Editing a nanobody against a Cordycipitaceae protein kinase-like domain

A histidine projects from a helix of the target, a protein kinase-like domain protein from Cordycipitaceae, into a cluster of side chains on the binder, a 123-residue nanobody. Structures and outcomes here are computed rather than measured, each edit being judged from a predicted model of the complex.

Target sequence: MAYNTLPDVSSAFAAYDKCSGDALAKHLMRDLFRTHNVQGTFGLVLLHRHCLLSTGERMTAMRGAKSPAPSQLGDPAVWRVNMADGRMIPVEFALEAGEVDWRDLRLQVFVKEFLALLIEHHAHKHFGLCLYPGDGYPGHIEVTDGRSTVGLSPDEAHTLPPGDLREAAWFYSNDHLERGYKNYCFNSRQ

Starting nanobody: QVQLVETGGGLVQAGGSLRLSCAASGSTSNINEIGWFRQAPGKEREFVATIFWKNGYTYYADSVKGRFTISRDNGKNMVYLQMHSLKPEDTAIYYCAAEVPDRDNIFKDYFYWGQGTQVTVSS

Backbone model:
Amino acid sequence: MAYNTLPDVSSAFAAYDKCSGDALAKHLMRDLFRTHNVQGTFGLVLLHRHCLLSTGERMTAMRGAKSPAPSQLGDPAVWRVNMADGRMIPVEFALEAGEVDWRDLRLQVFVKEFLALLIEHHAHKHFGLCLYPGDGYPGHIEVTDGRSTVGLSPDEAHTLPPGDLREAAWFYSNDHLERGYKNYCFNSRQ
Amino acid sequence: QVQLVETGGGLVQAGGSLRLSCAASGSTSNINEIGWFRQAPGKEREFVATIFWKNGYTYYADSVKGRFTISRDNGKNMVYLQMHSLKPEDTAIYYCAAEVPDRDNIFKDYFYWGQGTQVTVSS
């Protein structure tokens, strides 16, 4: 199960700091996405898991949350890159997300350069691609709730208890070239 | 609130050097990074260089790499852009910008901008 190989939230945050993730996510990848004109198709994501899946399960987004679901439910929506061959490995799914044709030659060039940049920064295990959520998307905060992940709106950020709130996805939208949209991930401290 | 003031712009011959300064004041304890952007007439504003506050890591646009150096003064809230081997295409208004978390909108990049300083490189 590819999802279970992802770091947990705390480990993902530590890896981000160790590989100078701010420079990679805020500058290098923005330039790469714009060069290949893929910012309307994909975002960058910090790879992490909110739980461990059981056999026959996959992590699937539906109705503003992500939950373990039957392994046939949903279309690929988040990928990591296989270092050995550049193959895109699905790790999360979403209802009716559609299909990405990774055989497209322009996407193959982008993925090759994406992987090369990740390897250069020792980050190939820490970042992946996600689907662009669409124009007008305001961002959200991922909060672990048992085996599910709930998305809070920007307005709800002040409701969180003490914890560690970090950027976890980056969208380089055409609407605001210098203003990216971000998702956050919250990790409560016990 | 963070206020940013750029100084050091001016007219210089091609191949010459300039040093830009950015003074940050106000609520500066939460700055994530301070960087430089530039905008030539009729063009979009473009990234030049940045320095991350927490760890001092620096990053440069390809067009200036090897010619420009960004640095900070650890004892002061000052950021510098040392520019060497200047070319006419470096002519622009240079803006200092800070990314600081804003409780009202944590989802946006670069919340505070200086008013800019003109750099003109003549042939």
């Amino acid at each position: 199960m590819a999802y279970n190989t992802l770091p947990d939230v705390s480990s993902a945050f530590a890896a981000y700091d160790k590989c100078s993730g701010d420079a990679l996510a805020k500058h290098l990848m923005r330039d790469l996405f714009r060069t290949h004109n893929v910012q309307g198709t994909f975002g960058l994501v910090l790879l992490h898991r909110h739980c461990l899946l059981s056999t026959g399960e996959r992590m699937t987004a539906m109705r503003g949350a992500k939950s373990p679901a039957p392994s046939q439910l949903g279309d690929p929506a988040v990928w990591r890159v296989n270092m050995a061959d550049g193959r895109m490995i699905p790790v999360e799914f979403a209802l009716e997300a559609g299909e990405v044709d990774w055989r497209d030659l322009r996407l193959q060039v982008f993925v090759k350069e994406f992987l090369a940049l990740l390897i250069e920064h020792h980050a190939h295990k820490h970042f992946g691609l996600c689907l662009y959520p669409g124009d007008g998307y305001p961002g959200h905060i991922e909060v672990t709730d048992g085996r599910s992940t709930v998305g809070l709106s920007p307005d709800e950020a002040h409701t969180l208890p003490p914890g560690d709130l970090r950027e976890a996805a980056w969208f380089y939208s055409n609407d605001h070239l210098e203003r990216g949209y971000k998702n956050y991930c919250f990790n409560s401290r016990q | 609130q963070v206020q940013l003031v750029e100084t050091g712009g001016g007219l210089v011959q091609a191949g010459g050097s300039l040093r830009l300064s950015c003074a940050a004041s106000g609520s500066t304890s939460n700055i994530n990074e301070i960087g430089w952007f530039r905008q030539a007439p009729g063009k979009e504003r473009e990234f030049v260089a940045t320095i991350f506050w927490k760890n001092g890591y620096t990053y440069y646009a390809d067009s200036v790499k090897g010619r420009f150096t960004i640095s900070r003064d650890n004892g002061k809230n000052m950021v510098y852009l040392q520019m060497h081997s200047l070319k006419p295409e470096d002519t622009a208004i240079y803006y200092c910008a800070a990314e600081v978390p804003d409780r009202d909108n944590i989802f946006k990049d670069y919340f505070y901008w200086g008013q800019g300083t003109q750099v003109t490189v003549s042939s």

Numbering is sequential along each chain, with no antibody scheme applied. The histidine, target His27, forms a hydrogen bond with Glu33 of the binder's CDR1 and rests against framework Phe47 and CDR2 residues Thr50, Phe52 and Tyr59. CDR3 covers a second patch, which includes target Pro154, Lys182 and Tyr184. Each variant is made from the best design so far, the incumbent, and compared with it.

1. If the binder takes on D109S, its engagement with the target will likely be impaired. Asp109, in CDR3, lies against target Arg179 and forms a salt bridge with target Lys182. With serine, no reliable binding pose emerges. The shorter side chain may be unable to reach these partners.

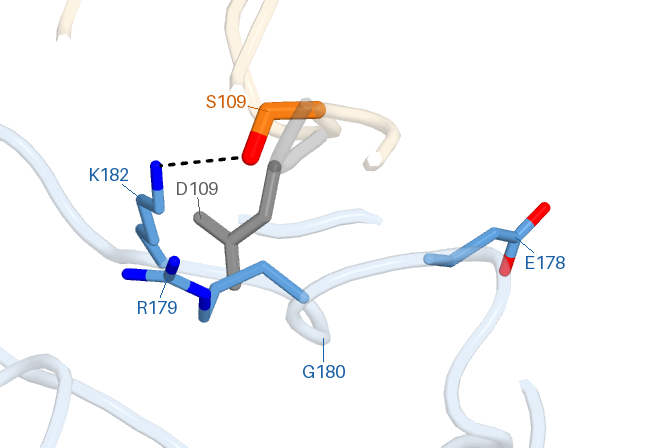
D109S near target Arg179, Gly180 and Lys182, with the old side chain gray, the new one orange and target residues blue. The close-ups each come from a single predicted structure, whose polar contacts are dashed; the discussion ignores those that don't recur across predictions.

2. For K54R, the predicted outcome is a gain of affinity. Lys54, in CDR2, has no consistent partner, whereas arginine forms salt bridges with target Asp17 and Asp22. Its broad guanidinium group can donate hydrogen bonds in several directions, which probably outweighs the nearby positive charge of target Arg166 and the loss of binder Glu99's salt bridge to Lys182. This variant becomes the incumbent.

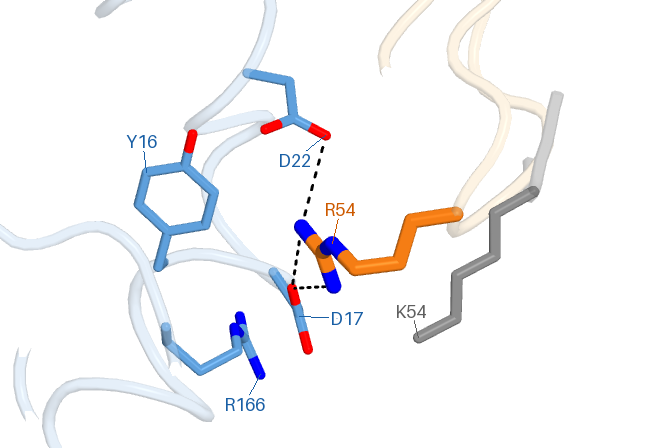
K54R with target Tyr16, Asp17, Asp22 and Arg166.

3. The binder with F111L is predicted to underperform the incumbent by a wide margin. Phe111, in CDR3, only grazes target Leu177 and Glu178, yet leucine leaves the complex without a dependable pose. Such light contact does not explain the loss; the ring may help support the loop itself.

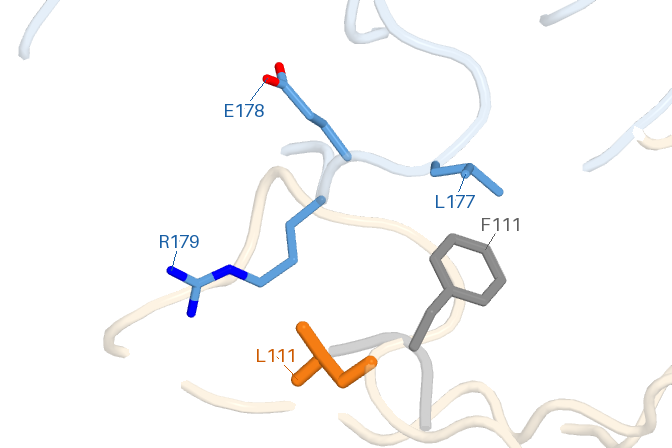
F111L, overlaid on the earlier design's pose, with target Leu177, Glu178 and Arg179.

4. With E33D, engagement will likely be impaired. Aspartate keeps the hydrogen bond to target His27 and also packs against it, but the surroundings rearrange. Binder Phe52 and Tyr59 lose contact with His27 while Phe37 gains it, and Arg54 loses its salt bridge to Asp17. A side chain shorter by one methylene may preserve the hydrogen bond only at the expense of its neighbors' fit.

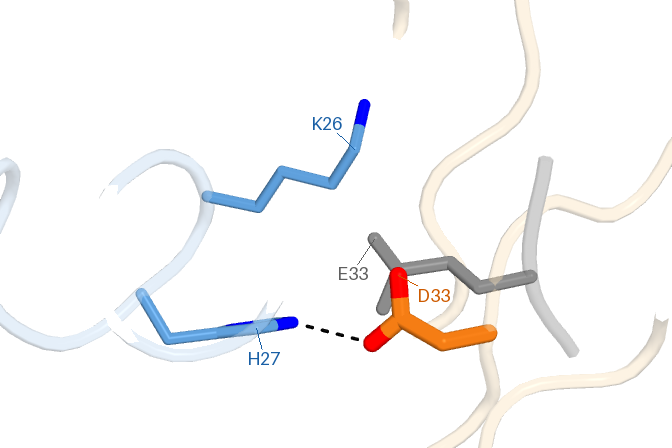
E33D with target Lys26 and His27.

5. The predicted outcome of R54Y is a large loss of affinity. The salt bridges from Arg54 to target Asp17 and Asp22 give way to a model with no trustworthy pose. Tyrosine is large and can donate a hydrogen bond, but it lacks the positive charge that presumably helps arginine suit this acidic spot.

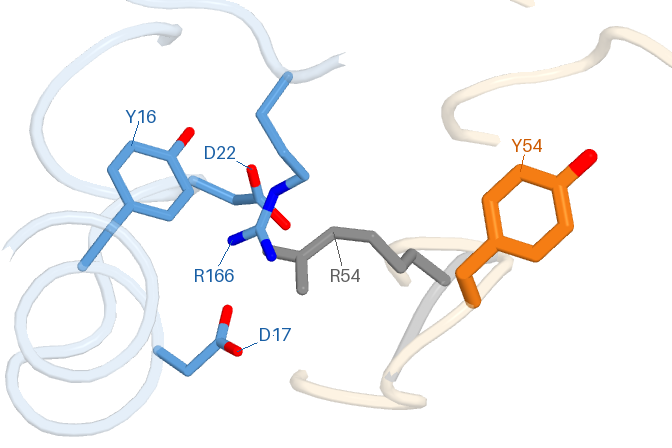
R54Y, overlaid on the earlier design's pose, with target Asp17, Asp22 and Arg166.

6. The binder with F107P is expected to fall far below the incumbent. Phe107, in CDR3, nestles against target Gly139, His140, Ile141, Ser153, Pro154 and Tyr184, and its backbone forms a hydrogen bond with that of Lys182. The proline variant has no convincing pose. Proline removes the aromatic ring, constrains the backbone and lacks an amide hydrogen, any of which could matter.

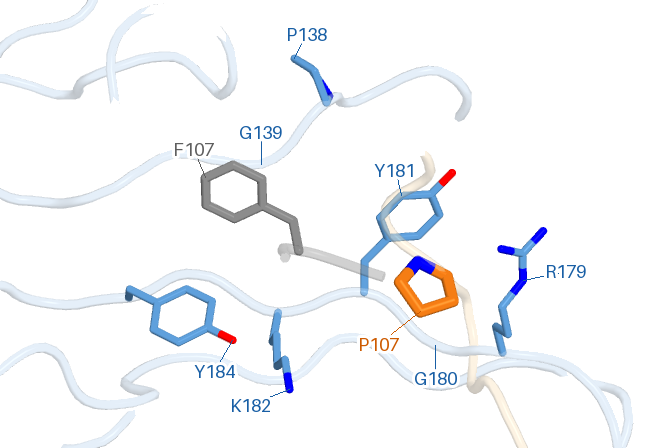
F107P, overlaid on the earlier design's pose, with target Gly139, Lys182 and Tyr184.

7. If the binder takes on F107W, its engagement will likely be severely impaired. Tryptophan retains aromatic character, but the model no longer settles on a pose. The recess between target Ile141, Pro154 and Tyr184 seems to accommodate a phenyl ring and not the larger indole.

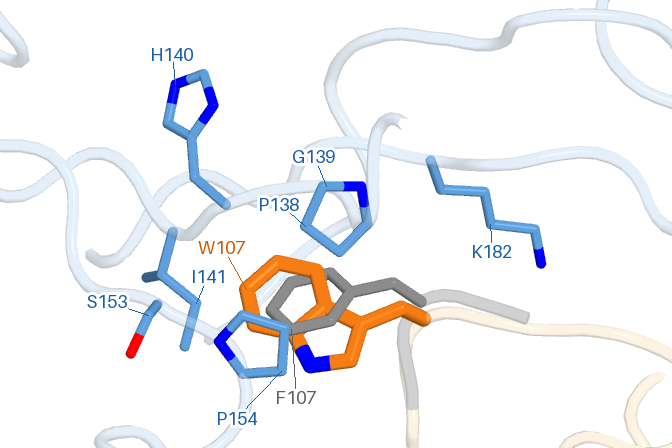
F107W with target Gly139, His140, Ile141 and Pro154.

8. For D109Q, the prediction is a gain of affinity. Glutamine gives up aspartate's salt bridge but still packs against target Lys182, and it adds contact with Gly180, a hydrogen bond to Tyr184, and backbone hydrogen bonds with Arg179 and Gly180. Binder Glu99 switches its salt bridge from target Lys26 to Lys182. Taken with D109S, this suggests that reach and hydrogen bonding matter more than charge at position 109. The edit joins K54R in the incumbent.

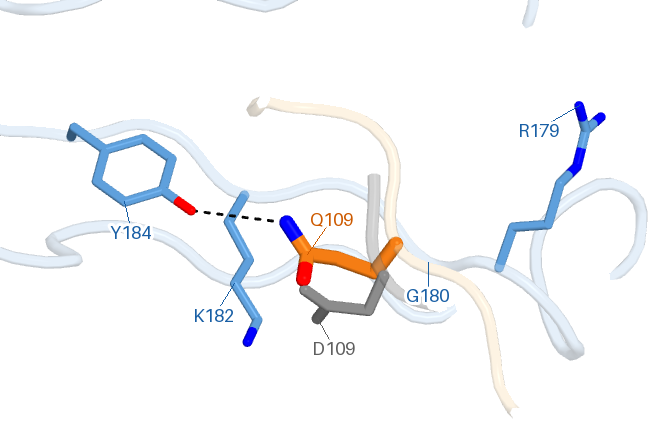
D109Q with target Arg179, Gly180, Lys182 and Tyr184.

9. The binder with F107S is predicted to trail the incumbent badly. Serine keeps none of phenylalanine's contacts as a steady interaction, and the nanobody shifts. Even CDR2 is affected, with Phe52 leaving target Lys26 and Asn55 losing a hydrogen bond to Asp22. A small polar side chain probably leaves the recess unfilled.

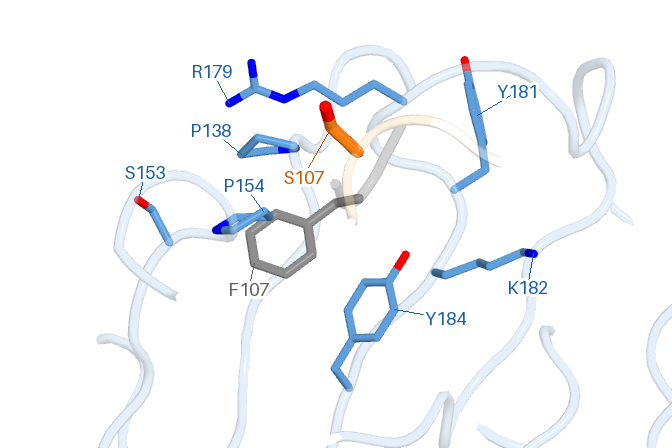
F107S with target Ser153, Pro154, Lys182 and Tyr184.

10. With N105F, engagement will likely be greatly impaired. Asn105, in CDR3, rests against target Pro154, and phenylalanine in its place yields no credible pose. Aromatic rings often stack well on proline, but here the ring may crowd the interface or disturb a loop shape that asparagine favors.

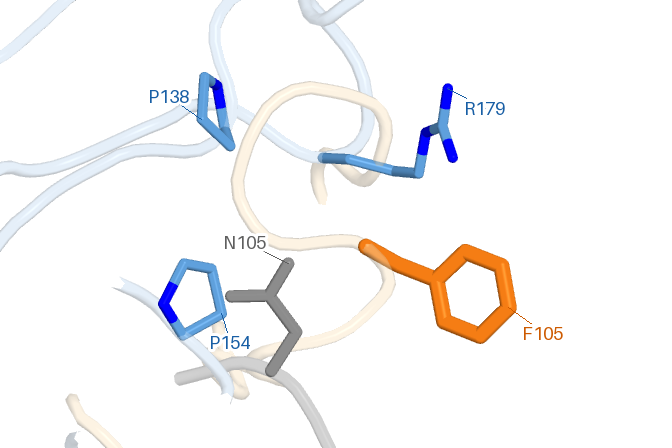
N105F, overlaid on the earlier design's pose, with target Pro138, Pro154 and Arg179.

11. The predicted outcome of F107I is a large loss of affinity. Isoleucine still touches target Pro154 and makes a backbone hydrogen bond to Tyr184, but it loses the packing against Gly139, His140 and Ile141, and the pose moves. With proline, tryptophan and serine also faring poorly, the site appears to select for phenylalanine's size and flat shape, beyond hydrophobicity alone.

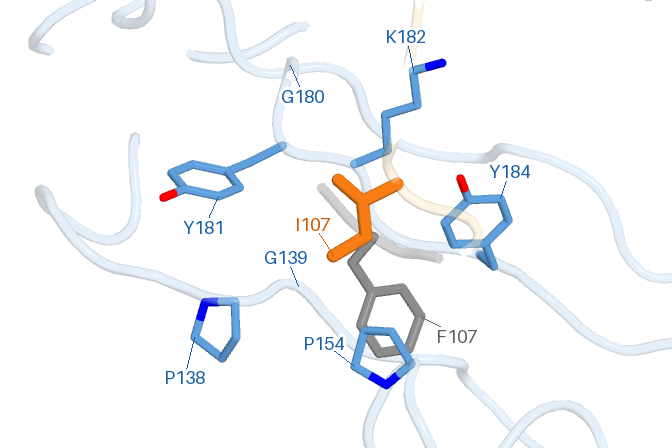
F107I with target Gly139, Pro154, Lys182 and Tyr184.

12. The binder with R54K is expected to underperform the incumbent greatly. Restoring the original lysine, now alongside Gln109, leaves no reliable pose in place of the one in which arginine bridges target Asp17 and Asp22. Since lysine is also positive, the geometry of the guanidinium group probably matters as well as its charge.

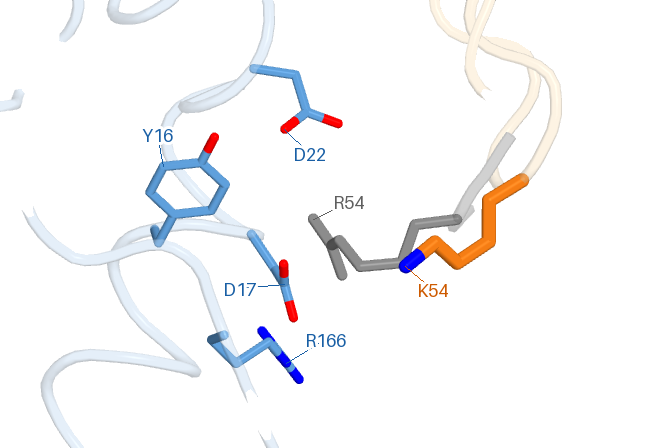
R54K with target Asp17, Asp22 and Arg166.

13. If the binder takes on Y57S, its engagement will likely be enhanced. Tyr57, in CDR2, merely brushes target Asp17, and serine merely brushes Asp22, while binder Asn55 loses its hydrogen bond to Asp22. These contacts do not account for the gain, although removing a bulky, little-used ring may let the loop settle. The edit is carried forward with K54R and D109Q.

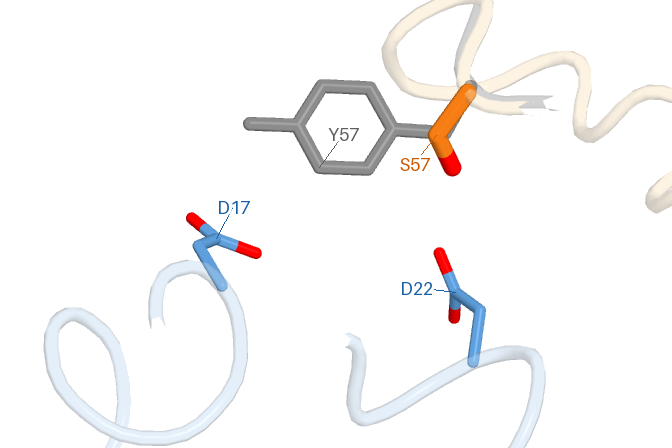
Y57S with target Asp17 and Asp22.

14. For F111L, made again in the new incumbent, the predicted outcome is a large loss of affinity. Phe111 now lies against target Arg179, whereas leucine finds no lasting partner. An aromatic face can pack well on arginine, but the same edit also fared poorly when Phe111 scarcely met the target, so a role in shaping CDR3 remains plausible.

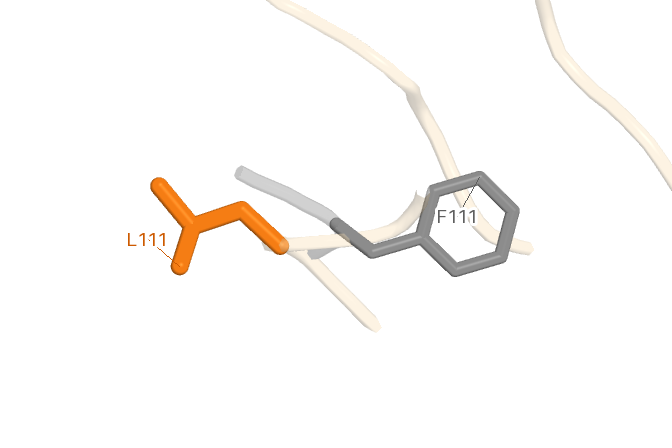
F111L, with the old binder overlaid on the new pose and no target residue close enough to be drawn.

15. The binder with N55K is predicted to underperform the incumbent. Asn55, in CDR2, makes only glancing contact with target Asp17 and Asp22. Lysine packs against Asp17 and forms a salt bridge with it, but the adjacent Arg54 loses its bridge to Asp22. The neighboring positive side chains may compete for the same acidic patch.

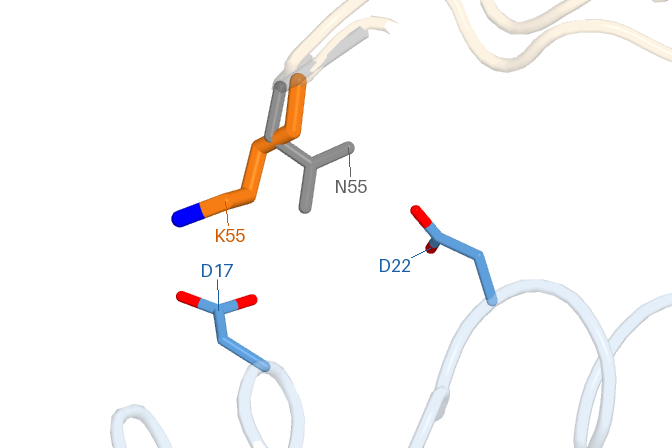
N55K with target Asp17 and Asp22.

16. With N30R, engagement will likely be preserved at about the same level. Neither asparagine nor arginine at this CDR1 position makes sustained contact with the target, which probably explains the indifference. Binder Phe111 picks up contact with target Glu178 to no evident benefit, and the incumbent stands.

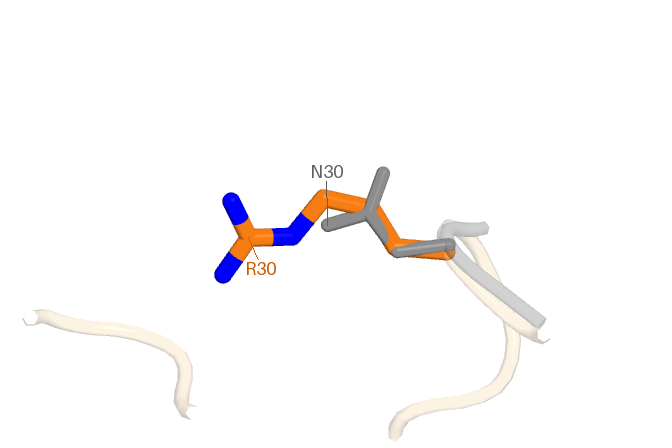
N30R, with no target residue close enough to be drawn.

17. The predicted outcome of I106Y is a large loss of affinity. Ile106, in CDR3, packs against target Tyr184 and binds it through a backbone hydrogen bond. Tyrosine keeps that bond, but its side chain lies against target Ala157 and Leu165 instead. The new contacts apparently cannot replace the fit of isoleucine on Tyr184.

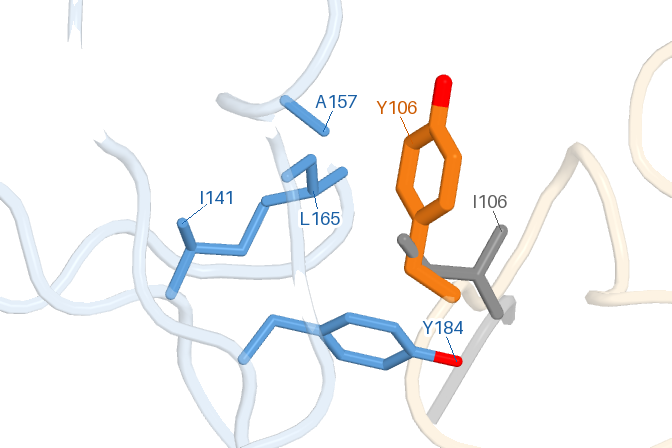
I106Y with target Ala157, Leu165 and Tyr184.

The best design carries K54R, Y57S and D109Q. It is predicted to bind far better than the starting nanobody, and its interface is modelled with confidence.

Final sequence: QVQLVETGGGLVQAGGSLRLSCAASGSTSNINEIGWFRQAPGKEREFVATIFWRNGSTYYADSVKGRFTISRDNGKNMVYLQMHSLKPEDTAIYYCAAEVPDRDNIFKQYFYWGQGTQVTVSS

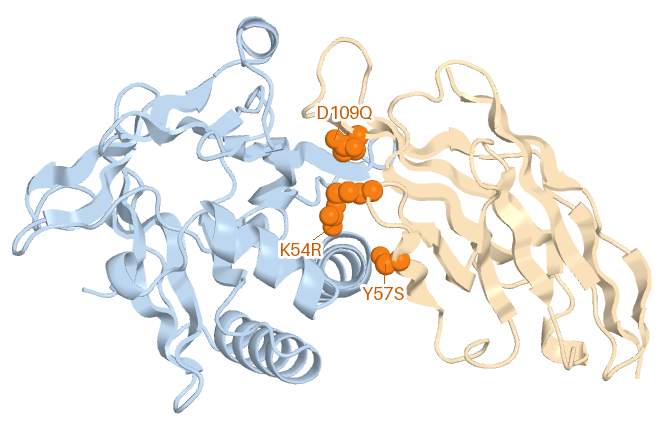
The whole final complex, with the target pale blue, the binder pale orange and the side chains that differ from the start as orange spheres.

The predictions favor a binder that holds both patches of this target. On the helical side, target His27 is best met by glutamate at binder position 33, surrounded by Phe47, Thr50, Phe52 and Tyr59. Target Asp17 and Asp22 favor arginine at 54 over lysine or tyrosine. Close by, serine is preferred to tyrosine at 57, and an extra positive charge from lysine at 55 is best avoided.

On the CDR3 side, the predictions favor phenylalanine at 107 for the recess formed by target Ile141, Pro154 and Tyr184, isoleucine at 106 against Tyr184, and phenylalanine at 111 beside Arg179. Position 109 does best with glutamine, a longer, neutral hydrogen-bonding side chain, while binder Glu99 supplies the salt bridge to target Lys182. The changes to avoid here are a bulky ring at 105 or 106, serine at 109, leucine at 111, and any of the tested replacements for Phe107, whether larger, smaller or branched.